# Reshaping a nanobody against a Pseudoalteromonas lipoprotein

The target was a lipoprotein from Pseudoalteromonas, or possibly one domain of it, and the site lay mostly across its β-strands.

Target sequence: MKKCLFFSLFPFFIFGCATPYKPNGMGGGYDDWKLGEGLYRVAFHGNGHSTKQQVNDYWHRRSSELCNGDYEVLEVHKTVSVMGISGELSSSLSVNQEAEIPIQIGKIQCL

Starting nanobody: QVQLQESGGGLVQAGGSLRLSCTASGRTSSIYVVGWFRQAPGKEREFVATVELIAGITDYADSVKGRFTISRDNAKNTVYLQMNSLKPEDTAVYYCAARIFGSGDGSGEYDYWGQGTQVTVSS

In silico complex, binder last:
Amino acid sequence: MKKCLFFSLFPFFIFGCATPYKPNGMGGGYDDWKLGEGLYRVAFHGNGHSTKQQVNDYWHRRSSELCNGDYEVLEVHKTVSVMGISGELSSSLSVNQEAEIPIQIGKIQCL
Amino acid sequence: QVQLQESGGGLVQAGGSLRLSCTASGRTSSIYVVGWFRQAPGKEREFVATVELIAGITDYADSVKGRFTISRDNAKNTVYLQMNSLKPEDTAVYYCAARIFGSGDGSGEYDYWGQGTQVTVSS
Repeated sequence: MKKCLFFSLFPFFIFGCATPYKPNGMGGGYDDWKLGEGLYRVAFHGNGHSTKQQVNDYWHRRSSELCNGDYEVLEVHKTVSVMGISGELSSSLSVNQEAEIPIQIGKIQCL
Repeated sequence: QVQLQESGGGLVQAGGSLRLSCTASGRTSSIYVVGWFRQAPGKEREFVATVELIAGITDYADSVKGRFTISRDNAKNTVYLQMNSLKPEDTAVYYCAARIFGSGDGSGEYDYWGQGTQVTVSS
């Protein structure tokens, strides 16, 4: 369960929101770690509702935040994680499908 | 809280090998990245290698690529640095560092550091 907004009108109805921009955890987010002066490994993990474009935009947002400005992209890989999703929509219907979860991982050098 | 202990440092001739170990204790399940850094006298501490513990992503400084290998044994909460073809320039104190899952506002900084182990490579 993830929270899209801290001050939502009704907290019980924020579930299933778009990709949150936060440290990685439930519902996705960014991971990053320093490799040297101005050099970082950066990852952004989406969720089952994320598009590759959203993940790319957030990956670049995090990269800019780490560098407080411009950066050079040294490596980038865009992939998906496949998660099995099963559920029951009604007493006579069930769903069993795989969700593609977009992930973007790369390396940046701050300018 | 997490404690990191390095071991395996020592004196070795150029061309030789050493294996460093970094053993973690405490709340080790929160660790997702372990790195090795080194600091030679009069120099700033520099990145050597990292491993991300879930997907196994590794990164190496250019100066050590092809000679050093980072690996892990999650059952022992231990990360290794195999150092081959050692050069006098590799002489430094080597530090293990860990980054905790969910510490994102730390701007990529490592949350815990070991005390360091000396590696001396004689010519």

On the target, the stretch from Tyr30 to Leu35 presented Trp33 among charged neighbours, with Arg41, Ile105 and Lys107 on other strands. The nanobody gathered all three CDRs around that tryptophan. Numbering is sequential along each chain, not by an antibody scheme. All structures and binding effects here came from computation, not experiment.

## The loops around target Trp33

The first variant was R99I/D105M/Y110I, all in CDR3. Binder Arg99 had formed a salt bridge and a backbone hydrogen bond with target Asp32 and leaned on Trp33. Binder Asp105 had grazed target Tyr30, while binder Tyr110 had lain against target Trp33 and Lys34, hydrogen-bonding to the latter's backbone. Affinity was estimated to be far lower than that of the starting design. In a shifted pose, Ile99 kept only target Trp33, and neither Met105 nor Ile110 found a lasting partner. Losing so many interactions together probably explained the drop.

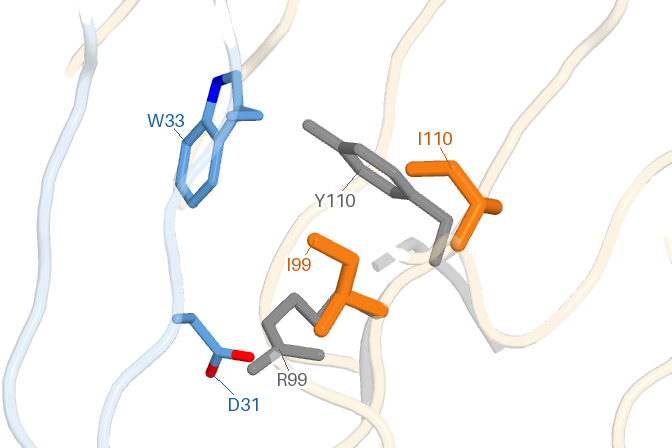
R99I and Y110I near target Asp31 and Trp33, with the old binder laid onto the new pose, old side chains gray, new ones orange and target residues blue. Throughout, dashed lines are the polar contacts of just the one model drawn; the text goes by what most predictions agree on, which may be fewer bonds.

In E52F/I57D/F101Y, the original residues had touched target Trp33, Ile105 and Asn24, respectively. Together these changes reduced predicted binding. The binder shifted, setting Phe52 against target Trp33, Arg41 and Ile105, and binder Tyr101 against target His45. Asp57 paired with target Arg41 and hydrogen-bonded to His77, but it also approached target Glu75, whose like charge may have offset those gains.

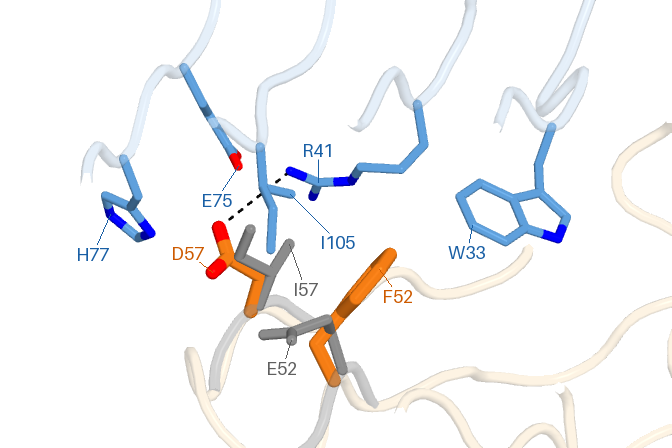
I57D and E52F with target Trp33, Arg41, Glu75, His77 and Ile105.

Next came T50V/S107R/Y110S. Thr50 in CDR2 had rested on target Trp33 and Leu35, Ser107 in CDR3 had skimmed target Asp32, Tyr40 and Arg62, and binder Tyr110 had covered target Trp33 and Lys34. This variant was predicted to be looser than the start. The pose moved, with Val50 meeting target Trp33 and Arg41. Binder Ser110 touched and hydrogen-bonded to the tryptophan, but perhaps could not replace the surface of an aromatic ring.

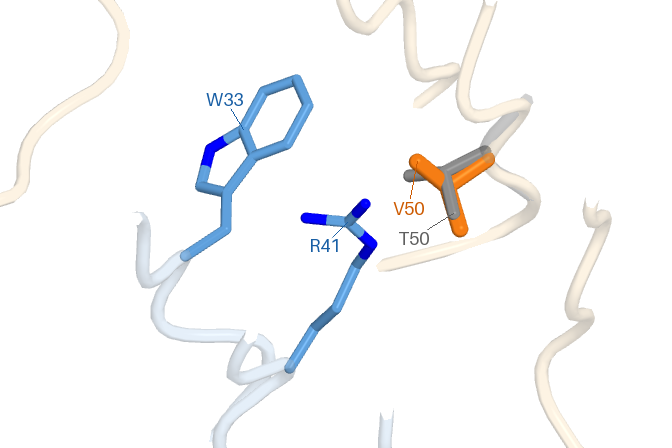
T50V beside target Trp33 and Arg41.

## Target Trp33 and its charged surroundings

V33G/D59I/F101Y altered every CDR. Binder Val33 had sat against target Trp33, and binder Phe101 against target Asn24. Asp59 in CDR2 had touched target Leu35 and formed salt bridges with Arg41 and Lys107. The combination was computed to be very unfavorable for binding. No reliable pose emerged, so the new contacts could not be read.

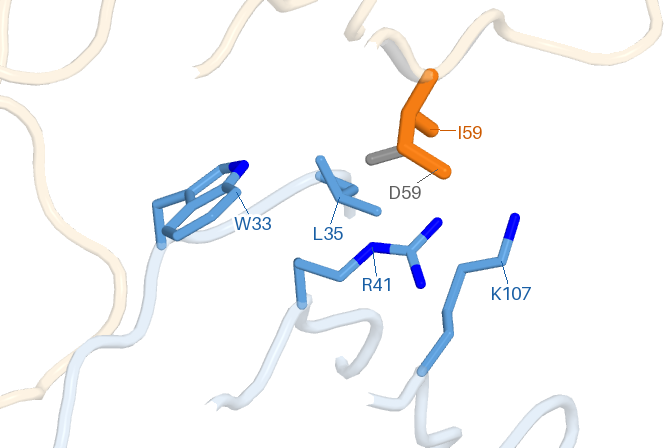
D59I laid onto the earlier pose, near target Trp33, Leu35, Arg41 and Lys107.

V33Y changed only the CDR1 valine beside target Trp33. Its modelled affinity came out far behind the start, and the complex could not be placed with confidence. A compact valine probably fitted against the indole where a tyrosine had too little room.

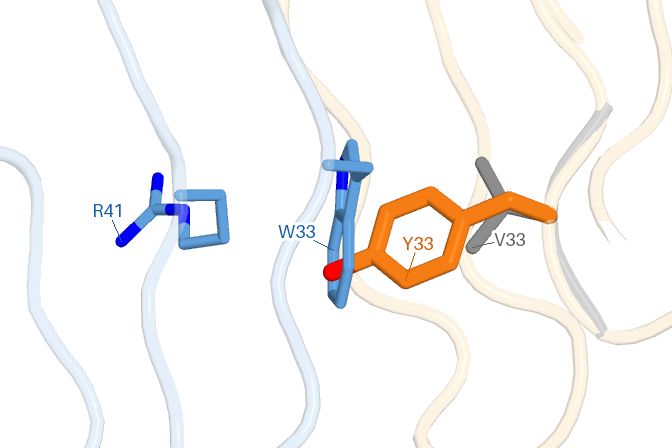
V33Y laid onto the earlier pose, beside target Trp33 and Arg41.

V33D/T50I/G108S replaced two residues touching target Trp33, along with a CDR3 glycine whose backbone had hydrogen-bonded to target Asp32 and the Lys34 backbone. Affinity was estimated to be much lower, with no trustworthy pose. Burying a carboxylate against tryptophan would be costly, though the other changes may have contributed.

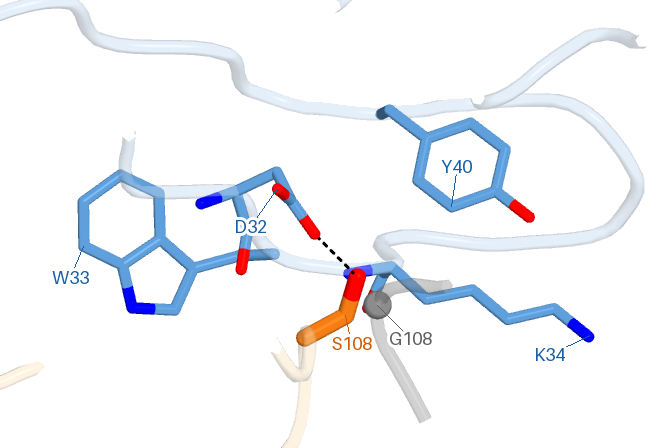
G108S with target Asp32, Trp33, Lys34 and Tyr40.

D59S put a small hydroxyl side chain where the binder's aspartate had paired with target Arg41 and Lys107. It sharply reduced predicted binding and left the pose uncertain. Serine presumably lacked the charge or reach to hold those basic residues.

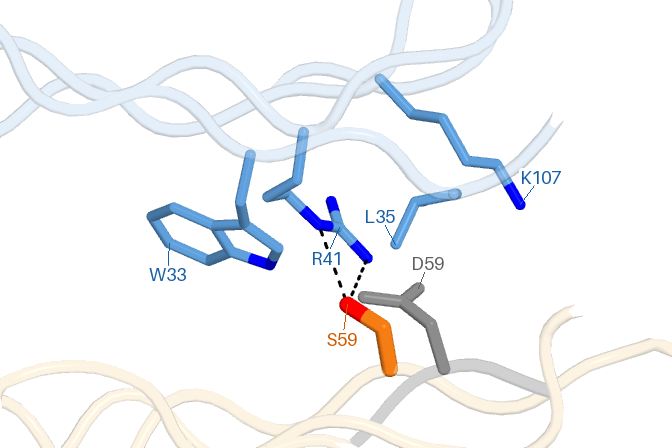
D59S with target Trp33, Leu35, Arg41 and Lys107.

In Y32H/I57D/G104P, the CDR1 tyrosine had lain on target Asp31 and Trp33, the CDR2 isoleucine on target Ile105, and the CDR3 glycine had brushed target Pro23, Tyr30 and Arg62. The variant was expected to be far looser than the start. His32 kept the tyrosine's partners in a shifted pose, while binder Asp57 and Pro104 made no steady contact. Lost hydrophobic packing and a proline-constrained loop were both plausible causes.

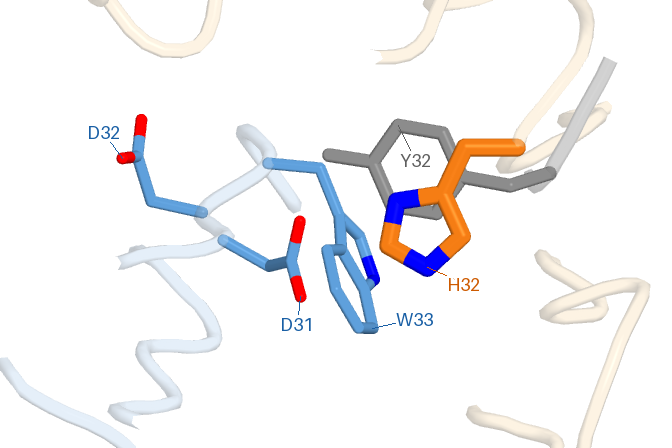
Y32H beside target Asp31, Asp32 and Trp33.

D59N swapped the carboxylate facing target Arg41 and Lys107 for an amide. It was computed to be strongly unfavorable, and no convincing pose was found. Asparagine has nearly the shape of aspartate, so this result, together with D59S, pointed to the negative charge as the essential feature.

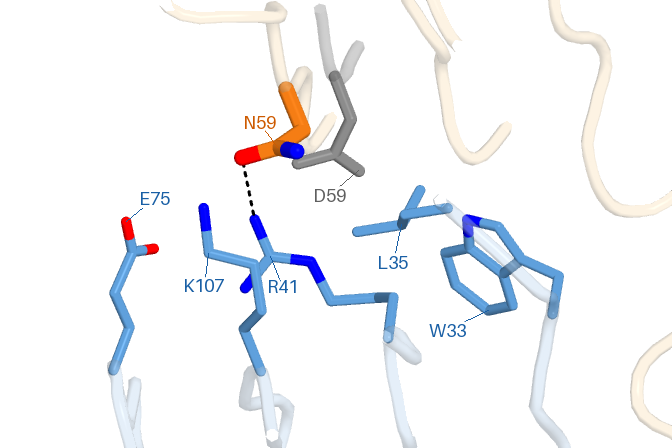
D59N among target Trp33, Leu35, Arg41, Glu75 and Lys107.

V33I/G108Y/E109R changed the valine on target Trp33, the glycine bonded to target Asp32 and Lys34, and a CDR3 glutamate salt-bridged to that lysine. Predicted affinity came out far behind the start. The binder moved, though Ile33 stayed on the tryptophan, and Tyr108 spread across target Asp32, Trp33, Lys34 and Tyr40. Binder Arg109 had no stable partner. The added packing apparently could not repay the lost backbone bonds and ion pair.

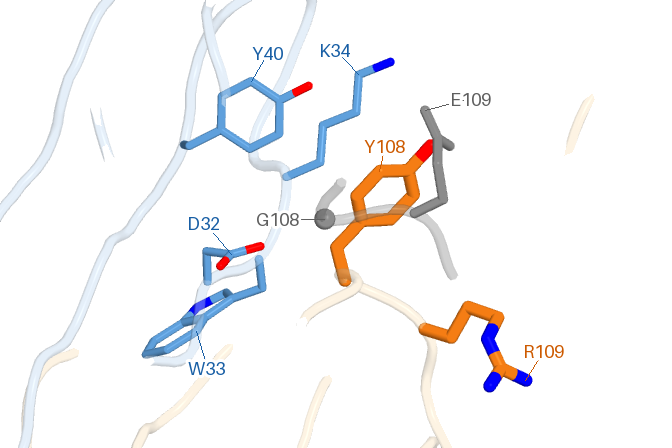
G108Y and E109R with target Asp32, Trp33, Lys34 and Tyr40.

## CDR3 beside target Asn24 and Asp31

I100L altered a CDR3 residue that had made no consistent contact with the target. Its affinity was estimated to be higher than that of the start, and it became the best design so far. Leu100 only grazed target Asp31, while binder Asp59 gained packing against target Arg41. These contacts hardly explained the gain; removing the β-branch may have let the loop settle differently.

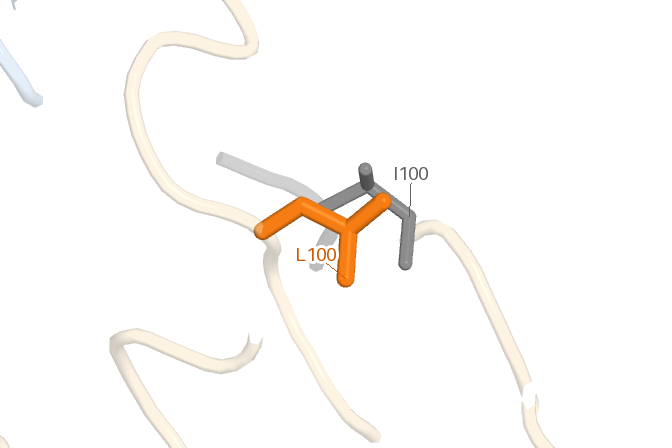
I100L, with no target residue close enough to be drawn.

With Leu100 carried forward, F101Y added a hydroxyl to a ring that now only skimmed target Asn24 and Asp31. It left predicted binding essentially unaltered and was not kept. Tyr101 rested on target Asn24 and hydrogen-bonded to it, but such a bond may merely replace one to water.

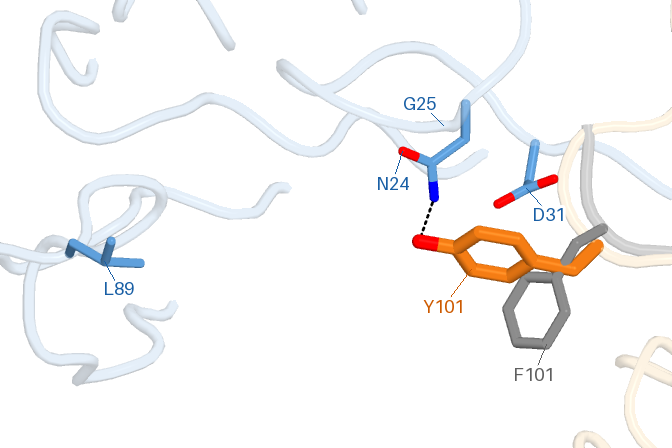
F101Y near target Asn24, Gly25, Asp31 and Leu89.

I57T/G102K/Y110R replaced the isoleucine on target Ile105, a CDR3 glycine whose backbone bonded to target Asp31, and the tyrosine over target Trp33 and Lys34. It was predicted to be much looser than the best design so far. Without a dependable pose, the cost of making the packing residues more polar could not be separated from that of losing the glycine.

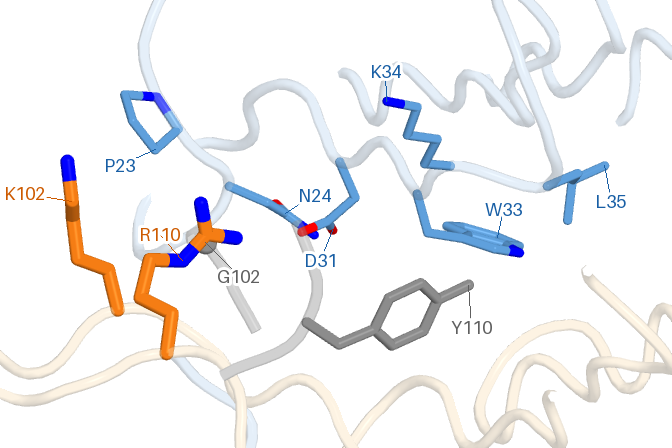
G102K and Y110R laid onto the earlier pose, with target Pro23, Asn24, Asp31, Trp33, Lys34 and Leu35.

F101R returned to the phenylalanine lightly touching target Asn24 and Asp31. The change was computed to be favorable and joined I100L in the best design so far. Arg101 lay against target Asn24, while binder Arg99 came away from target Trp33. A positive charge may have suited the acidic surface around target Asp31, although Arg101 formed no salt bridge.

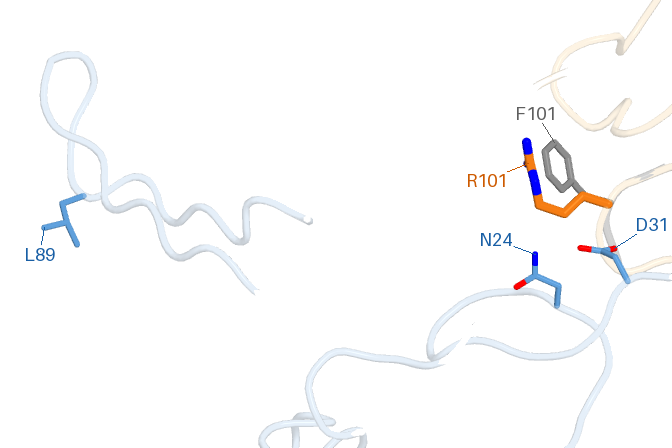
F101R near target Asn24, Asp31 and Leu89.

On that background, R99H replaced the arginine that held target Asp32 by both side chain and backbone. Modelled affinity came out about even, and the arginine stayed. His99 hydrogen-bonded to target Asp31 instead, and binder Gly108 lost its bond to target Asp32. The salt bridge therefore seemed replaceable here, perhaps because the new bond compensated.

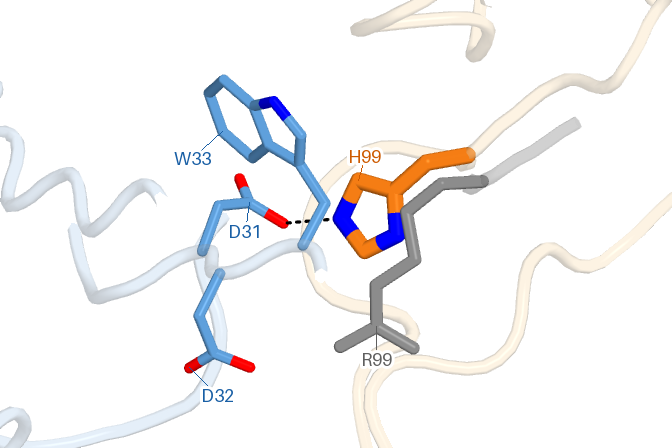
R99H with target Asp31, Asp32 and Trp33.

## CDR2 and CDR3 across the wider site

In E52Q/G104T/G108Q, the glutamate had touched target Trp33, the first glycine had brushed target Pro23, and the second had bonded through its backbone to target Asp32 and Lys34. Affinity was estimated to be lower than that of the best design so far. Gln52 retained the tryptophan and Thr104 settled on the proline. Binder Gln108 reached target Tyr40 and Leu66 but lost the backbone bonds, as Tyr108 had, suggesting that glycine best allowed that close approach.

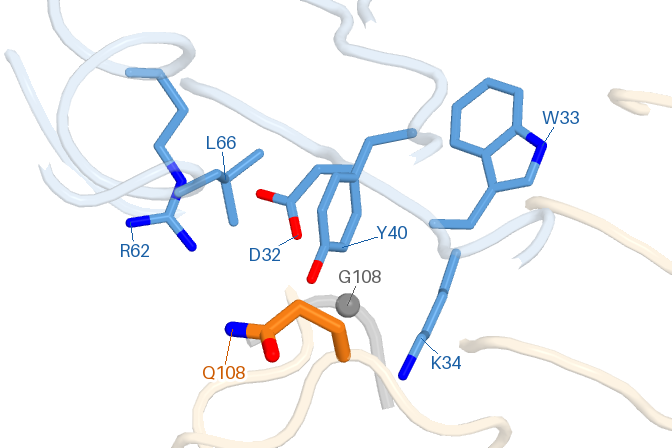
G108Q among target Asp32, Trp33, Lys34, Tyr40, Arg62 and Leu66.

A55L/G104S/Y110W enlarged a CDR2 alanine with no steady contact, the glycine near target Pro23, and the tyrosine on target Trp33 and Lys34. Together they boosted predicted binding, and all were carried forward. Leu55 reached target Thr79 and Ile105. Binder Ser104 lay against target Tyr30 and hydrogen-bonded to Asp32 and Arg62, while binder Trp110 preserved the contact with target Trp33 and the bond to the Lys34 backbone. The broader footprint probably outweighed the loss of binder Thr50's packing.

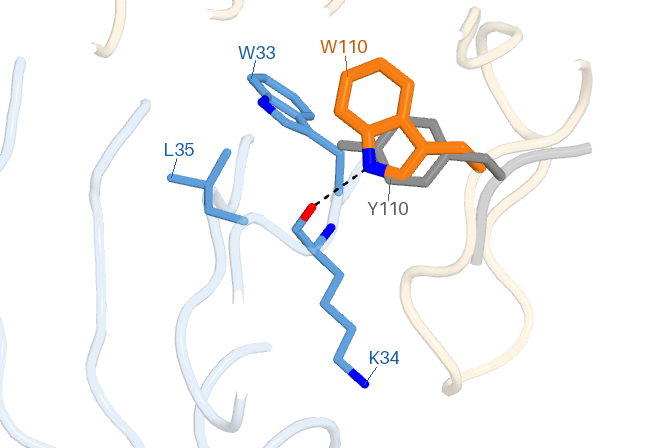
Y110W beside target Trp33, Lys34 and Leu35.

L55A then reverted only the leucine lying on target Thr79 and Ile105. The variant was predicted to be looser, so Leu55 stayed. Alanine no longer reached the target, and contacts with target His45, His77 and Tyr30 disappeared elsewhere. This isolated a contribution from the leucine, which may also have steadied the wider interface.

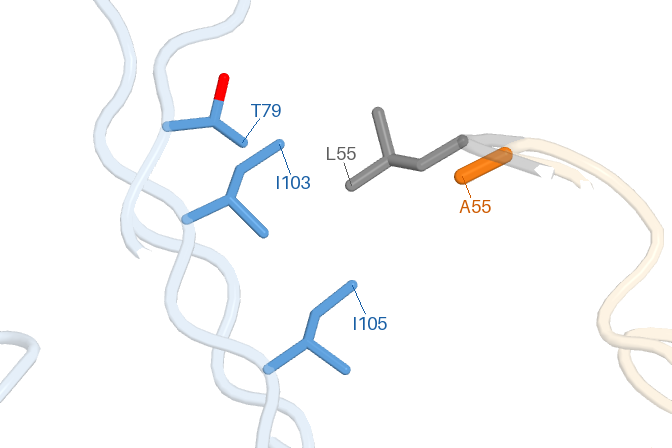
L55A near target Thr79, Ile103 and Ile105.

I57V/R101H/S103N changed the isoleucine on target His77 and Ile105, the arginine on target Asn24, and a CDR3 serine grazing target Asp31. Its computed affinity came out far behind the best design so far. His101 hydrogen-bonded to target Asn24 and Asp31, but binder Asn103 found no partner. Binder Val57 kept only target Ile105, which binder Leu55 no longer touched, and binder Tyr32 left target His45. The new hydrogen bonds apparently did not make up for the thinner packing.

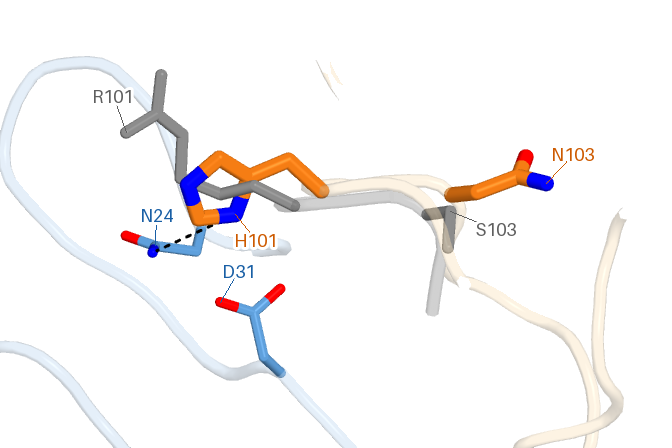
R101H and S103N near target Asn24 and Asp31.

## The whole interface

The best design overall carried A55L/I100L/F101R/G104S/Y110W. It was predicted to bind far better than the start, with a confidently modelled interface.

Final nanobody: QVQLQESGGGLVQAGGSLRLSCTASGRTSSIYVVGWFRQAPGKEREFVATVELILGITDYADSVKGRFTISRDNAKNTVYLQMNSLKPEDTAVYYCAARLRGSSDGSGEWDYWGQGTQVTVSS

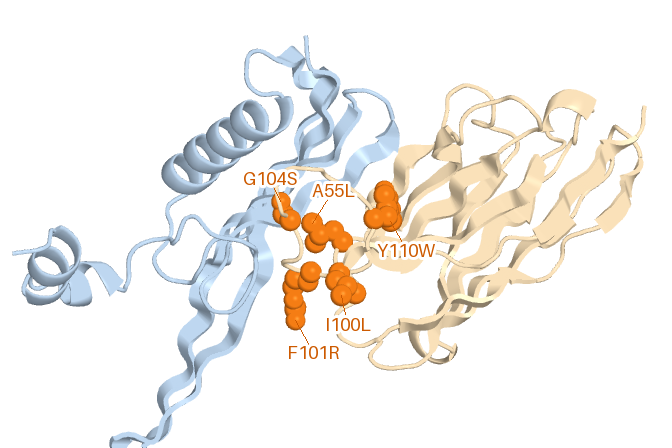
The final complex, with the target pale blue, the binder pale orange and side chains that differ from the start as orange spheres.

The predictions favored a binder that surrounded target Trp33 with a compact valine at position 33 and aromatic rings at 32 and 110, and that offered aspartate at 59 to target Arg41 and Lys107. Single changes supported binder Val33 and Asp59 directly. The case for the aromatics rested on combined changes, as did that for binder Ile57, the backbone-bonding Gly102 and Gly108, and Glu109 opposite target Lys34.

Around that core, the predictions favored leucine at binder position 55 to reach target Thr79 and Ile105, and leucine at 100 and arginine at 101 in CDR3. Serine at 104 fitted well but was never tested alone, and position 99 accepted arginine or histidine. They argued against neutralizing Asp59 or putting a bulky ring at 33 and, less directly, against polar residues at 57, any side chain at 108, or losing the ring at 110.